Researcher: The target is a bacterial protein with a putative pyridoxamine 5'-phosphate oxidase domain.

Target sequence: MLNSEIEKIVRGYINSTLHLSLATVSNNRPWVCEVHFAYDKSLNLYFISKHSTRHAQEIFTNSNVAGNIIKQHEKDELPAGIYFEGTATKIMASNAEVELYSQGTGRDIEMVHHWLDDKQNPSSMFRILVKNWAIFGNFDGKGMNKYQLGWSE

Starting minibinder: SNKKLVNGLLANDQAVLNERADDLLKHAKDLKEVEKYVAEMRKQYKAFEKQMKAMVKAGASAEEIFAAVAEFDSQALAPYEKGLDYVR

Computed backbone of the complex, before any changes:
């Protein structure tokens, strides 16, 4: 499978789903949670979480993350989805990134500002720089296959 | 103490602000104006770094640290947004 075909499949899944499973690590102990996300043209992923959450605190001291985006399927269908690994960084959200998140998730922009401006229980936007994607599925109707794509950005 | 947490948060914010500064400088149409706003971002970060290190020495709680980060983060990109008026 060509890298351009793999990228098209990744973009299709990202565009058709609203949340991802995120894995974080601290002190050699993994953790997993679900986050709603937006994405940009470079396939960076964006989510908002409270600083008090376990995954946010783990990211503050270890930026290495992994995750998946799995499409729900009927019992008689073969599974399909994507895995990724990369780094998550707490960002100071620019006006453009707030717009991106609001449009991508369907969240009201005033509510997004409210979350980011709360000083008593603060949240931040996080950006995931994805280093590697893996896709799996029945891409040609001939059974399950898995392909990988690495980014150098 | 919360030293590890603060060191992680400081390194995180420094990296993001350096990325924003590099973006403005690479695309500068008016370099003198861009350099002014880059200097503003760096000055604000240095004041924030001093504040956070003092909070660790004073025994500040994680809750107090997150509140200070939220206050800094809410204002930290104001110079960057102004600098965008002077890029291509």
């Amino acid at each position: 499978m060509l890298n351009s075909e793999i990228e098209k499949i990744v973009r299709g899944y990202i565009n058709s789903t609203l949340h991802l499973s995120l894995a974080t690590v601290s002190n050699n102990r993994p953790w997993v949670c679900e986050v709603h996300f937006a994405y940009d043209k470079s396939l960076n992923l964006y989510f908002i979480s409270k600083h008090s959450t376990r995954h946010a605190q783990e990211i503050f001291t270890n930026s290495n993350v992994a995750g998946n985006i799995i499409k729900q399927h009927e019992k008689d269908e073969l599974p399909a989805g994507i895995y990724f690994e990369g780094t998550a960084t707490k960002i100071m959200a620019s006006n453009a990134e707030v717009e991106l998140y609001s449009q991508g998730t369907g969240r009201d922009i005033e509510m997004v500002h409210h979350w980011l401006d709360d000083k008593q229980n603060p949240s931040s936007m996080f950006r995931i720089l994805v280093k590697n994607w893996a896709i799996f599925g029945n891409f040609d109707g001939k059974g399950m296959n898995k392909y990988q794509l690495g980014w150098s950005e | 103490s919360n030293k590890k947490l603060v060191n992680g948060l400081l390194a995180n914010d420094q990296a993001v602000l350096n990325e924003r500064a590099d973006d403005l400088l690479k695309h500068a149409k008016d370099l003198k104006e861009v350099e002014k706003y880059v200097a503003e971002m760096r000055k604000q970060y240095k004041a924030f770094e001093k504040q956070m290190k003092a909070m660790v020495k004073a025994g500040a709680s994680a809750e107090e640290i997150f509140a200070a980060v939220a206050e800094f983060d809410s204002q930290a990109l104001a110079p960057y947004e102004k600098g965008l008026d002077y890029v291509r």

How does this design sit?

Modeller: All structures and outcomes here are computed predictions, not laboratory measurements. The binder meets the target with its first and third helices. I label target residues as such; the rest are the binder's.

Leu5, Leu9 and Phe66 rest against target Phe60, while Val16, Leu17, Ala76 and Leu77 gather around target Met92. Asp13 and Asp73 both form salt bridges with target Lys90. Further charge pairs join Glu19 to target Arg127, Arg20 to target Glu97, and Glu71 to target Lys119. Each step mutates the template, meaning the best design so far.

Researcher: What does Glu40Leu do?

Modeller: It leaves the design about level by the score, so the template stays. Position 40 is on the second helix, where neither side chain has a lasting contact with the target.

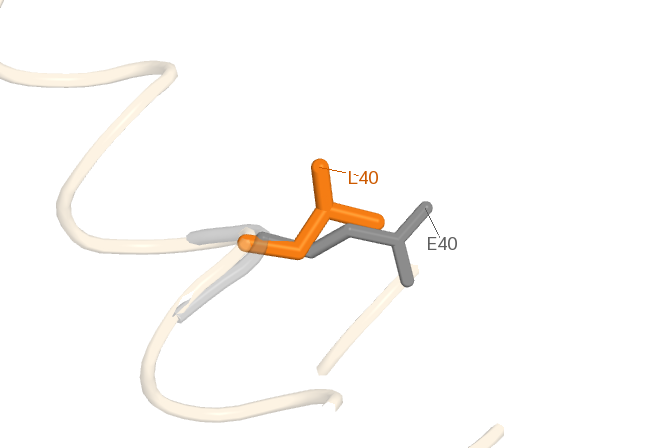
Glu40Leu, with the old side chain gray and the new one orange; target residues, blue in close-ups, are too distant to appear here. Throughout, dashed lines are the polar contacts of just the one model drawn; the discussion ignores those that don't recur across predictions.

Researcher: And Gly8Asn with Asp73Tyr?

Modeller: The pair is strongly disfavored by the calculation. Asn8, on the first helix, only grazes the target. On the third, Tyr73 trades the salt bridge to target Lys90 for a hydrogen bond. A bulky neutral ring probably suits that lysine less than a compact carboxylate, though the mutations are not separated.

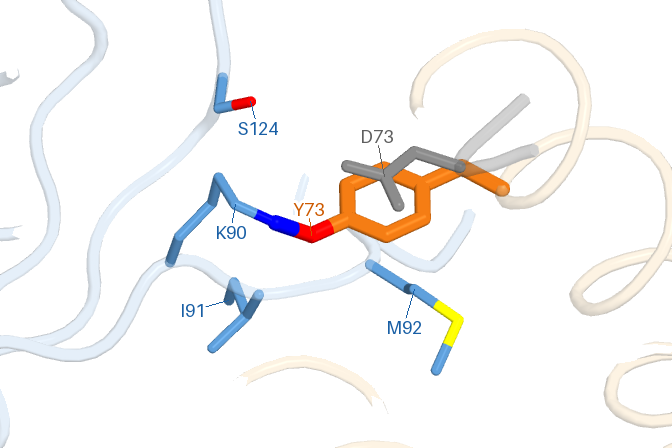
Asp73Tyr beside target Lys90, Ile91, Met92 and Ser124.

Researcher: What about Glu19Leu, Ala70Gly and Glu71Phe?

Modeller: That design is far less likely to bind, by the model. Leu19 loses the salt bridge to target Arg127, Phe71 loses the one to target Lys119, and Gly70 gives up alanine's packing against target Lys119 and Pro122. Any of these losses could contribute.

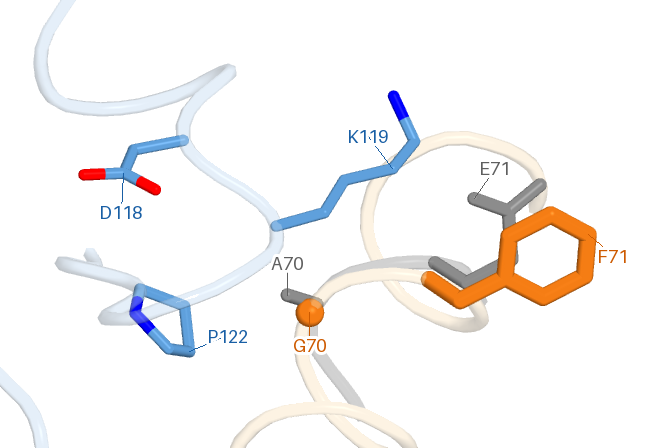
Ala70Gly and Glu71Phe with target Asp118, Lys119 and Pro122.

Researcher: How do Lys3Glu, His27Asn and Ala67Gln fare?

Modeller: They outperform the template in silico, and all three carry forward. Positions 3 and 27, on the first helix, have no stable target contact, and Gln67 on the third only brushes target Lys119 and Gln120. Elsewhere, Arg20 gains a hydrogen bond to the backbone of target Met92 and no longer crowds the like charge of target Arg127. That may help, but no single mutation can be credited.

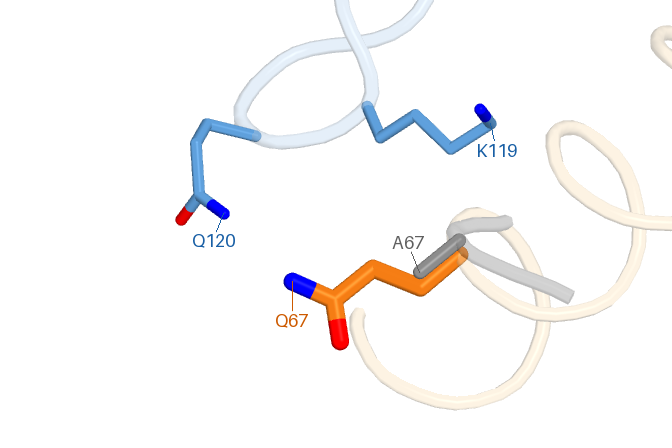
Ala67Gln near target Lys119 and Gln120.

Researcher: What happens with Glu71Ser?

Modeller: The calculation has no real preference, and the template stands. In this template Glu71 only skims target Lys119, as serine does, so there seems little to lose.

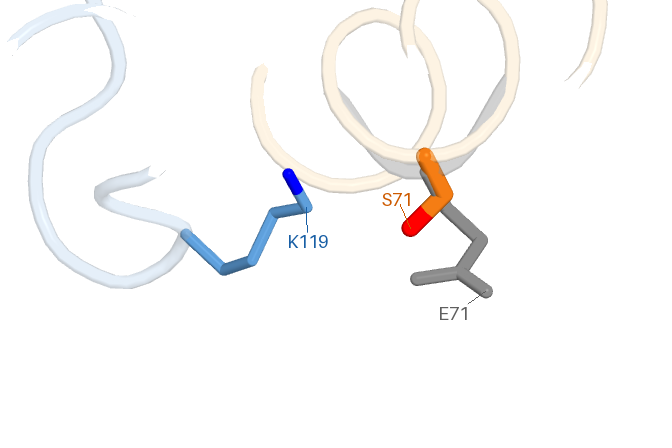
Glu71Ser beside target Lys119.

Researcher: And Asn12Ile?

Modeller: It performs about the same in silico and is not kept. Isoleucine still lies against target Lys90 but cannot make asparagine's hydrogen bond to that residue's backbone. Gains elsewhere, between Glu81 and target Asn95, may compensate.

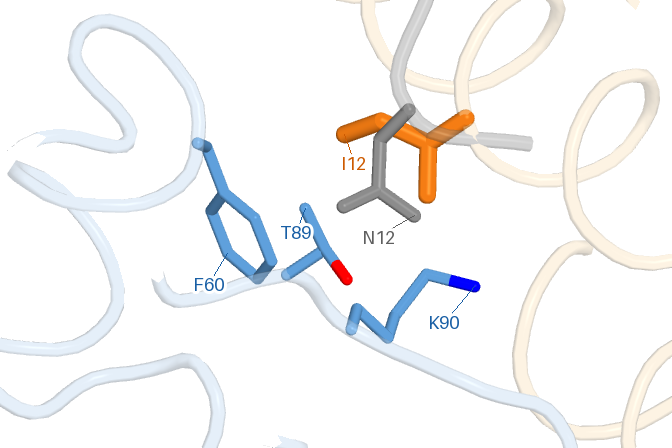
Asn12Ile with target Phe60, Thr89 and Lys90.

Researcher: What comes of Val16Ala, Glu19Ser and Leu77His?

Modeller: The result is far inferior by the score. Ala16 loses valine's packing against target Ile91 and Met92, and Ser19 loses the salt bridge to target Arg127. His77 still meets target Ser94 and adds target Ala93, so the shortened first-helix side chains are the likelier causes.

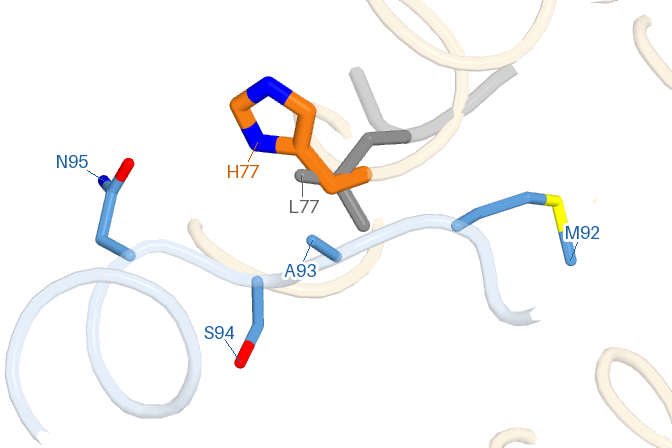
Leu77His alongside target Met92, Ala93, Ser94 and Asn95.

Researcher: How about Glu71Ala?

Modeller: It is about as likely to bind, by the model, and the template is unchanged. The faint contact with target Lys119 disappears, again suggesting that this glutamate contributes little.

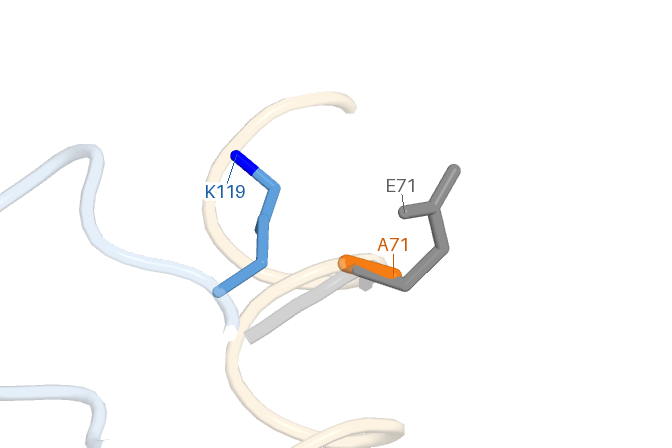
Glu71Ala near target Lys119.

Researcher: And Arg20Glu, Ala76Gly and Leu77Phe?

Modeller: Together they underperform in silico. Glu20 loses both the salt bridge to target Glu97, whose charge it now shares, and the hydrogen bond to the backbone of target Met92. Gly76 scarcely reaches that methionine. Phe77 does lie against it, but apparently cannot make up the difference.

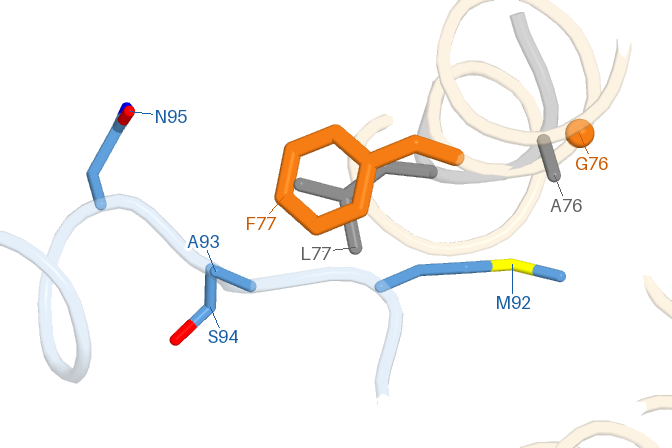
Leu77Phe and Ala76Gly with target Met92, Ala93, Ser94 and Asn95.

Researcher: What do Glu19Lys, Asp73Thr and Glu81Val give?

Modeller: A design heavily disfavored by the calculation. It cannot be placed reliably on the target, so its contacts are unknown. The mutations remove acidic partners of target Arg127 and Lys90, and Lys19 could repel the arginine, which plausibly explains the drop.

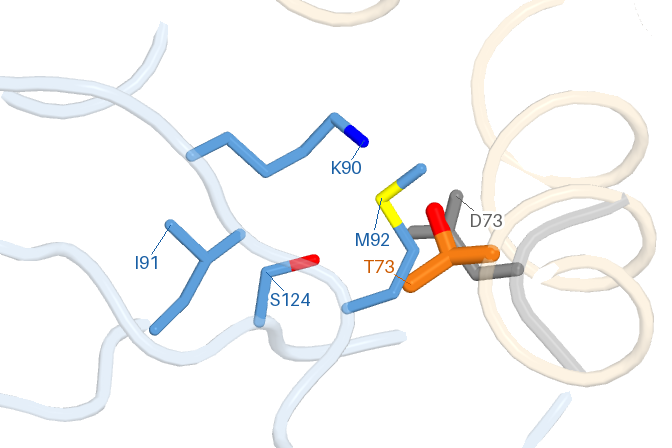
Asp73Thr, laid onto the template's pose, with target Lys90, Ile91, Met92 and Ser124.

Researcher: What about Lys4Tyr with Glu19Gln?

Modeller: This variant underperforms by a wide margin in silico. Tyr4 leans on target Thr61 as lysine does, while Gln19 loses hold of target Arg127. Glutamine is close to glutamate in size but neutral, so the missing charge is the likely cause, although the tyrosine cannot be excluded.

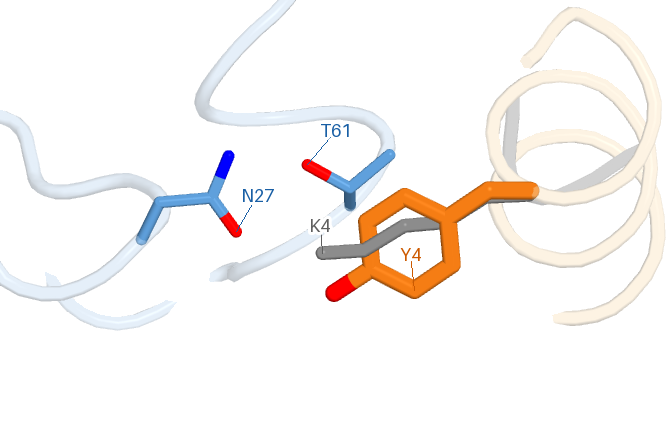
Lys4Tyr near target Asn27 and Thr61.

Researcher: How does Val16Ile fare?

Modeller: It roughly ties by the score, so valine stays. Isoleucine keeps the packing against target Ile91 and Met92 and reaches target Thr89. The site seems to accept an extra carbon without rewarding it.

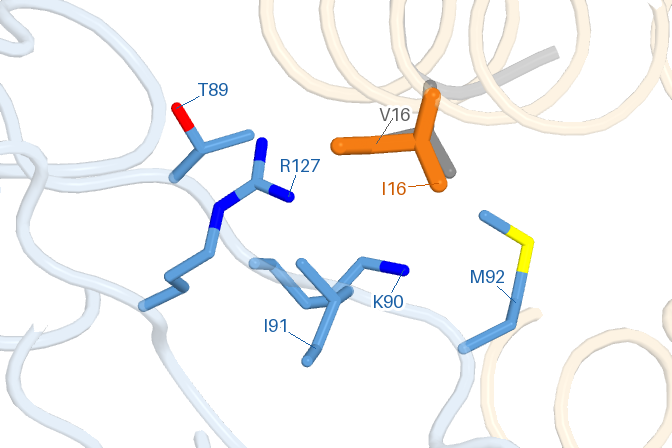
Val16Ile with target Thr89, Lys90, Ile91, Met92 and Arg127.

Researcher: And Asp13Glu?

Modeller: It is less likely to bind, by the model. The salt bridge to target Lys90 survives, but the packing against target Met92 goes. Since the charge is unchanged, the shorter aspartate probably fits this spot better.

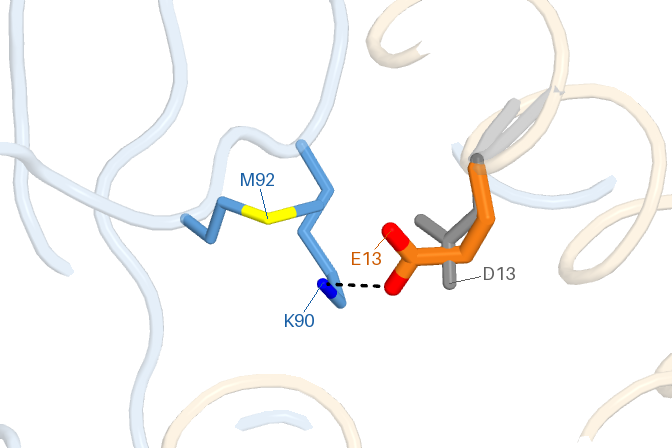
Asp13Glu beside target Lys90 and Met92.

Researcher: What if Asp13Glu comes with Asp73Arg?

Modeller: That pair is far inferior by the score, and no dependable binding arrangement emerges. The drop exceeds that of Asp13Glu alone, which implicates Arg73. It presumably puts a long, positive side chain where target Lys90 otherwise meets an acid.

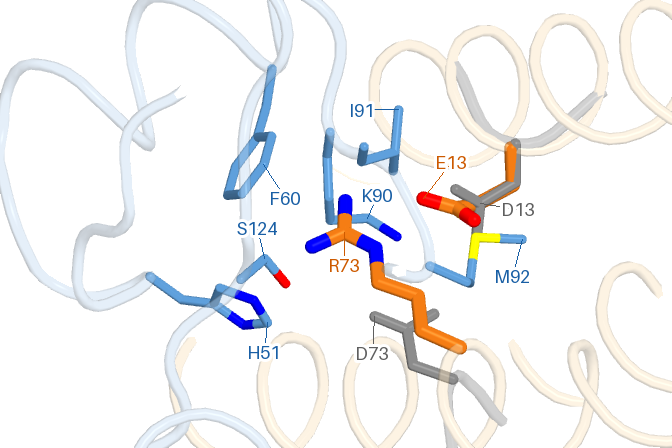
Asp73Arg and Asp13Glu, laid onto the template's pose, with target residues including Phe60, Lys90 and Met92.

Researcher: What do Ala62Lys and Glu63Gln do?

Modeller: They are favored by the calculation and both enter the template. Neither old residue holds a contact with the target. Now Lys62 hydrogen-bonds to target Gln57, and Gln63 lightly touches target Gln120. Long polar side chains seem to extend the interface along the third helix, though their shares in the gain are unknown.

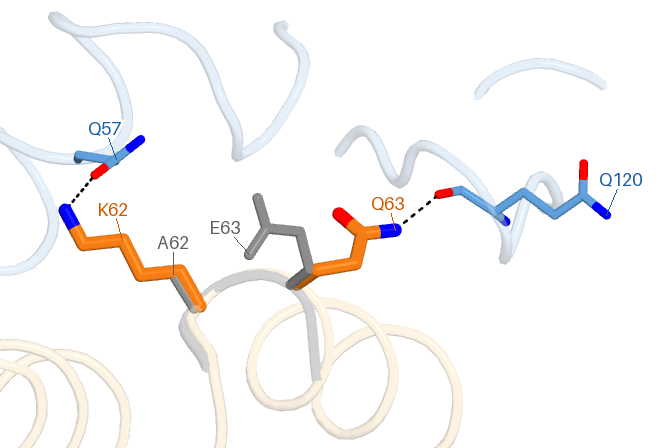
Ala62Lys and Glu63Gln with target Gln57 and Gln120.

Researcher: And Tyr45Phe?

Modeller: It makes little difference in silico and is not adopted. With or without its hydroxyl, this second-helix ring does not engage the target.

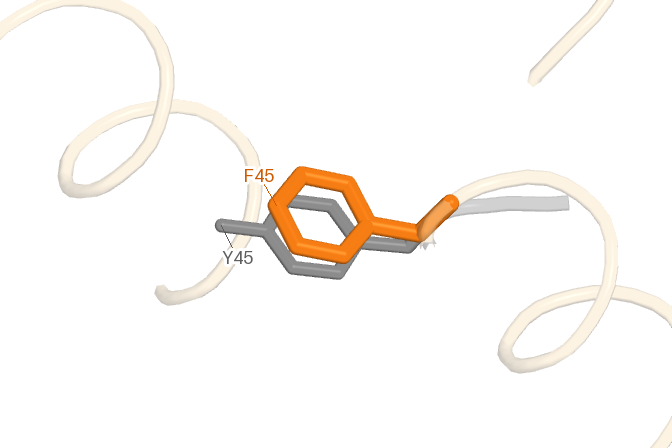
Tyr45Phe, with no target residue near enough to be drawn.

Researcher: How about Gln44Leu?

Modeller: It is superior by the score and joins the template. Neither residue at this second-helix position has a lasting target contact. Elsewhere, Phe66, Leu77 and Glu81 gain packing against target Ser52, Ala93 and Ser94 respectively, while Ala76 loses its packing against target Met92. Leucine may help settle the helices, but the contacts do not establish why it works.

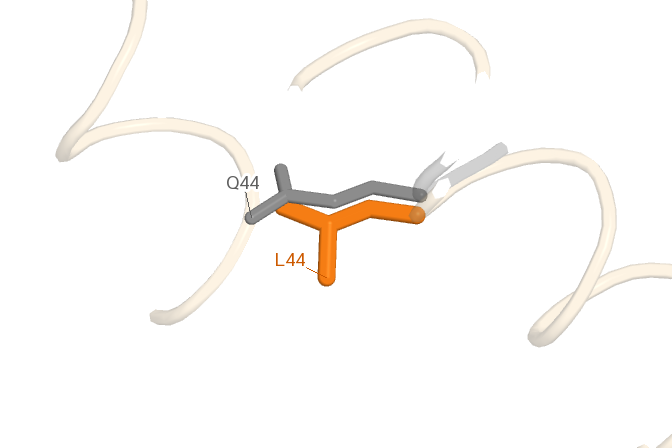
Gln44Leu, with no target residue close enough to show.

Researcher: What happens with Glu71Ser and Leu77Ser?

Modeller: The design is about as likely to bind, by the model, so the template stays. Position 71 still grazes target Lys119. Ser77 gives up leucine's packing against target Ala93 and Ser94, which suggests that this packing is dispensable.

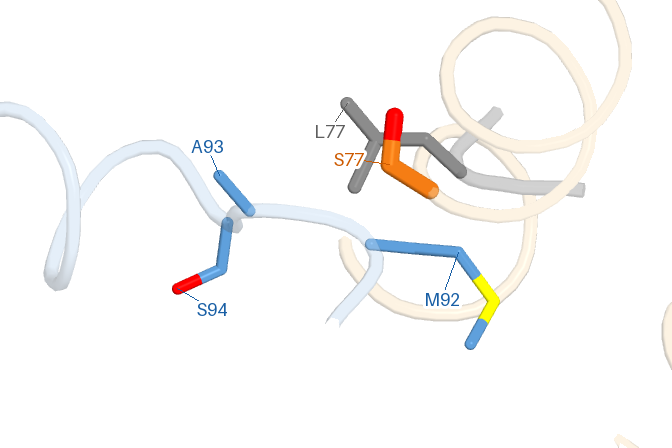
Leu77Ser near target Met92, Ala93 and Ser94.

Researcher: Which design is best overall?

Modeller: The one carrying Lys3Glu, His27Asn, Gln44Leu, Ala62Lys, Glu63Gln and Ala67Gln. It far outperforms the starting design in silico, and its interface is predicted with confidence.

Final sequence: SNEKLVNGLLANDQAVLNERADDLLKNAKDLKEVEKYVAEMRKLYKAFEKQMKAMVKAGASKQEIFQAVAEFDSQALAPYEKGLDYVR

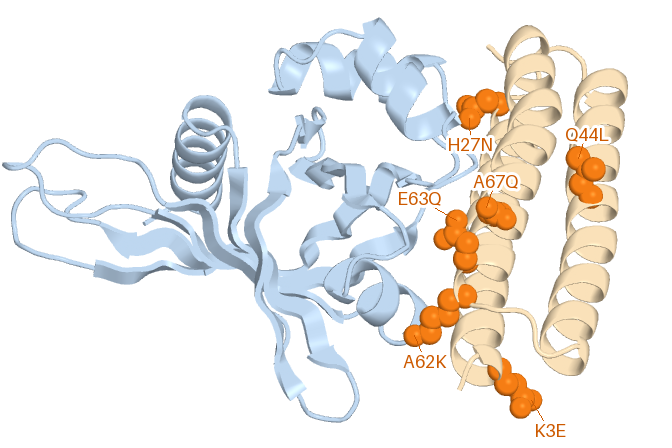
The final complex, with the target pale blue, the binder pale orange and side chains that differ from the start as orange spheres.

Researcher: What does this target want from a binder?

Modeller: The predictions favor matched charges: short acids at 13 and 73 for target Lys90, glutamate at 19 for target Arg127, and arginine at 20 for target Glu97. Every variant altering 19 or 73 is strongly disfavored, though each carries other mutations too, and the case for Arg20 rests on one combined step.

Around these, the favored design keeps nonpolar side chains, with Val16 and Leu17 on target Met92, and Leu5, Leu9 and Phe66 on target Phe60. Of those only position 16 is varied, and valine or isoleucine serves. The predictions also favor the polar pair Lys62 and Gln63 facing target Gln57 and Gln120, and leucine at 44 away from the interface. Position 71 tolerates serine or alanine, and 77 tolerates serine.

They argue against neutralizing or reversing the central charges, lengthening Asp13 and, less certainly, shrinking the side chains at 16, 70 and 76.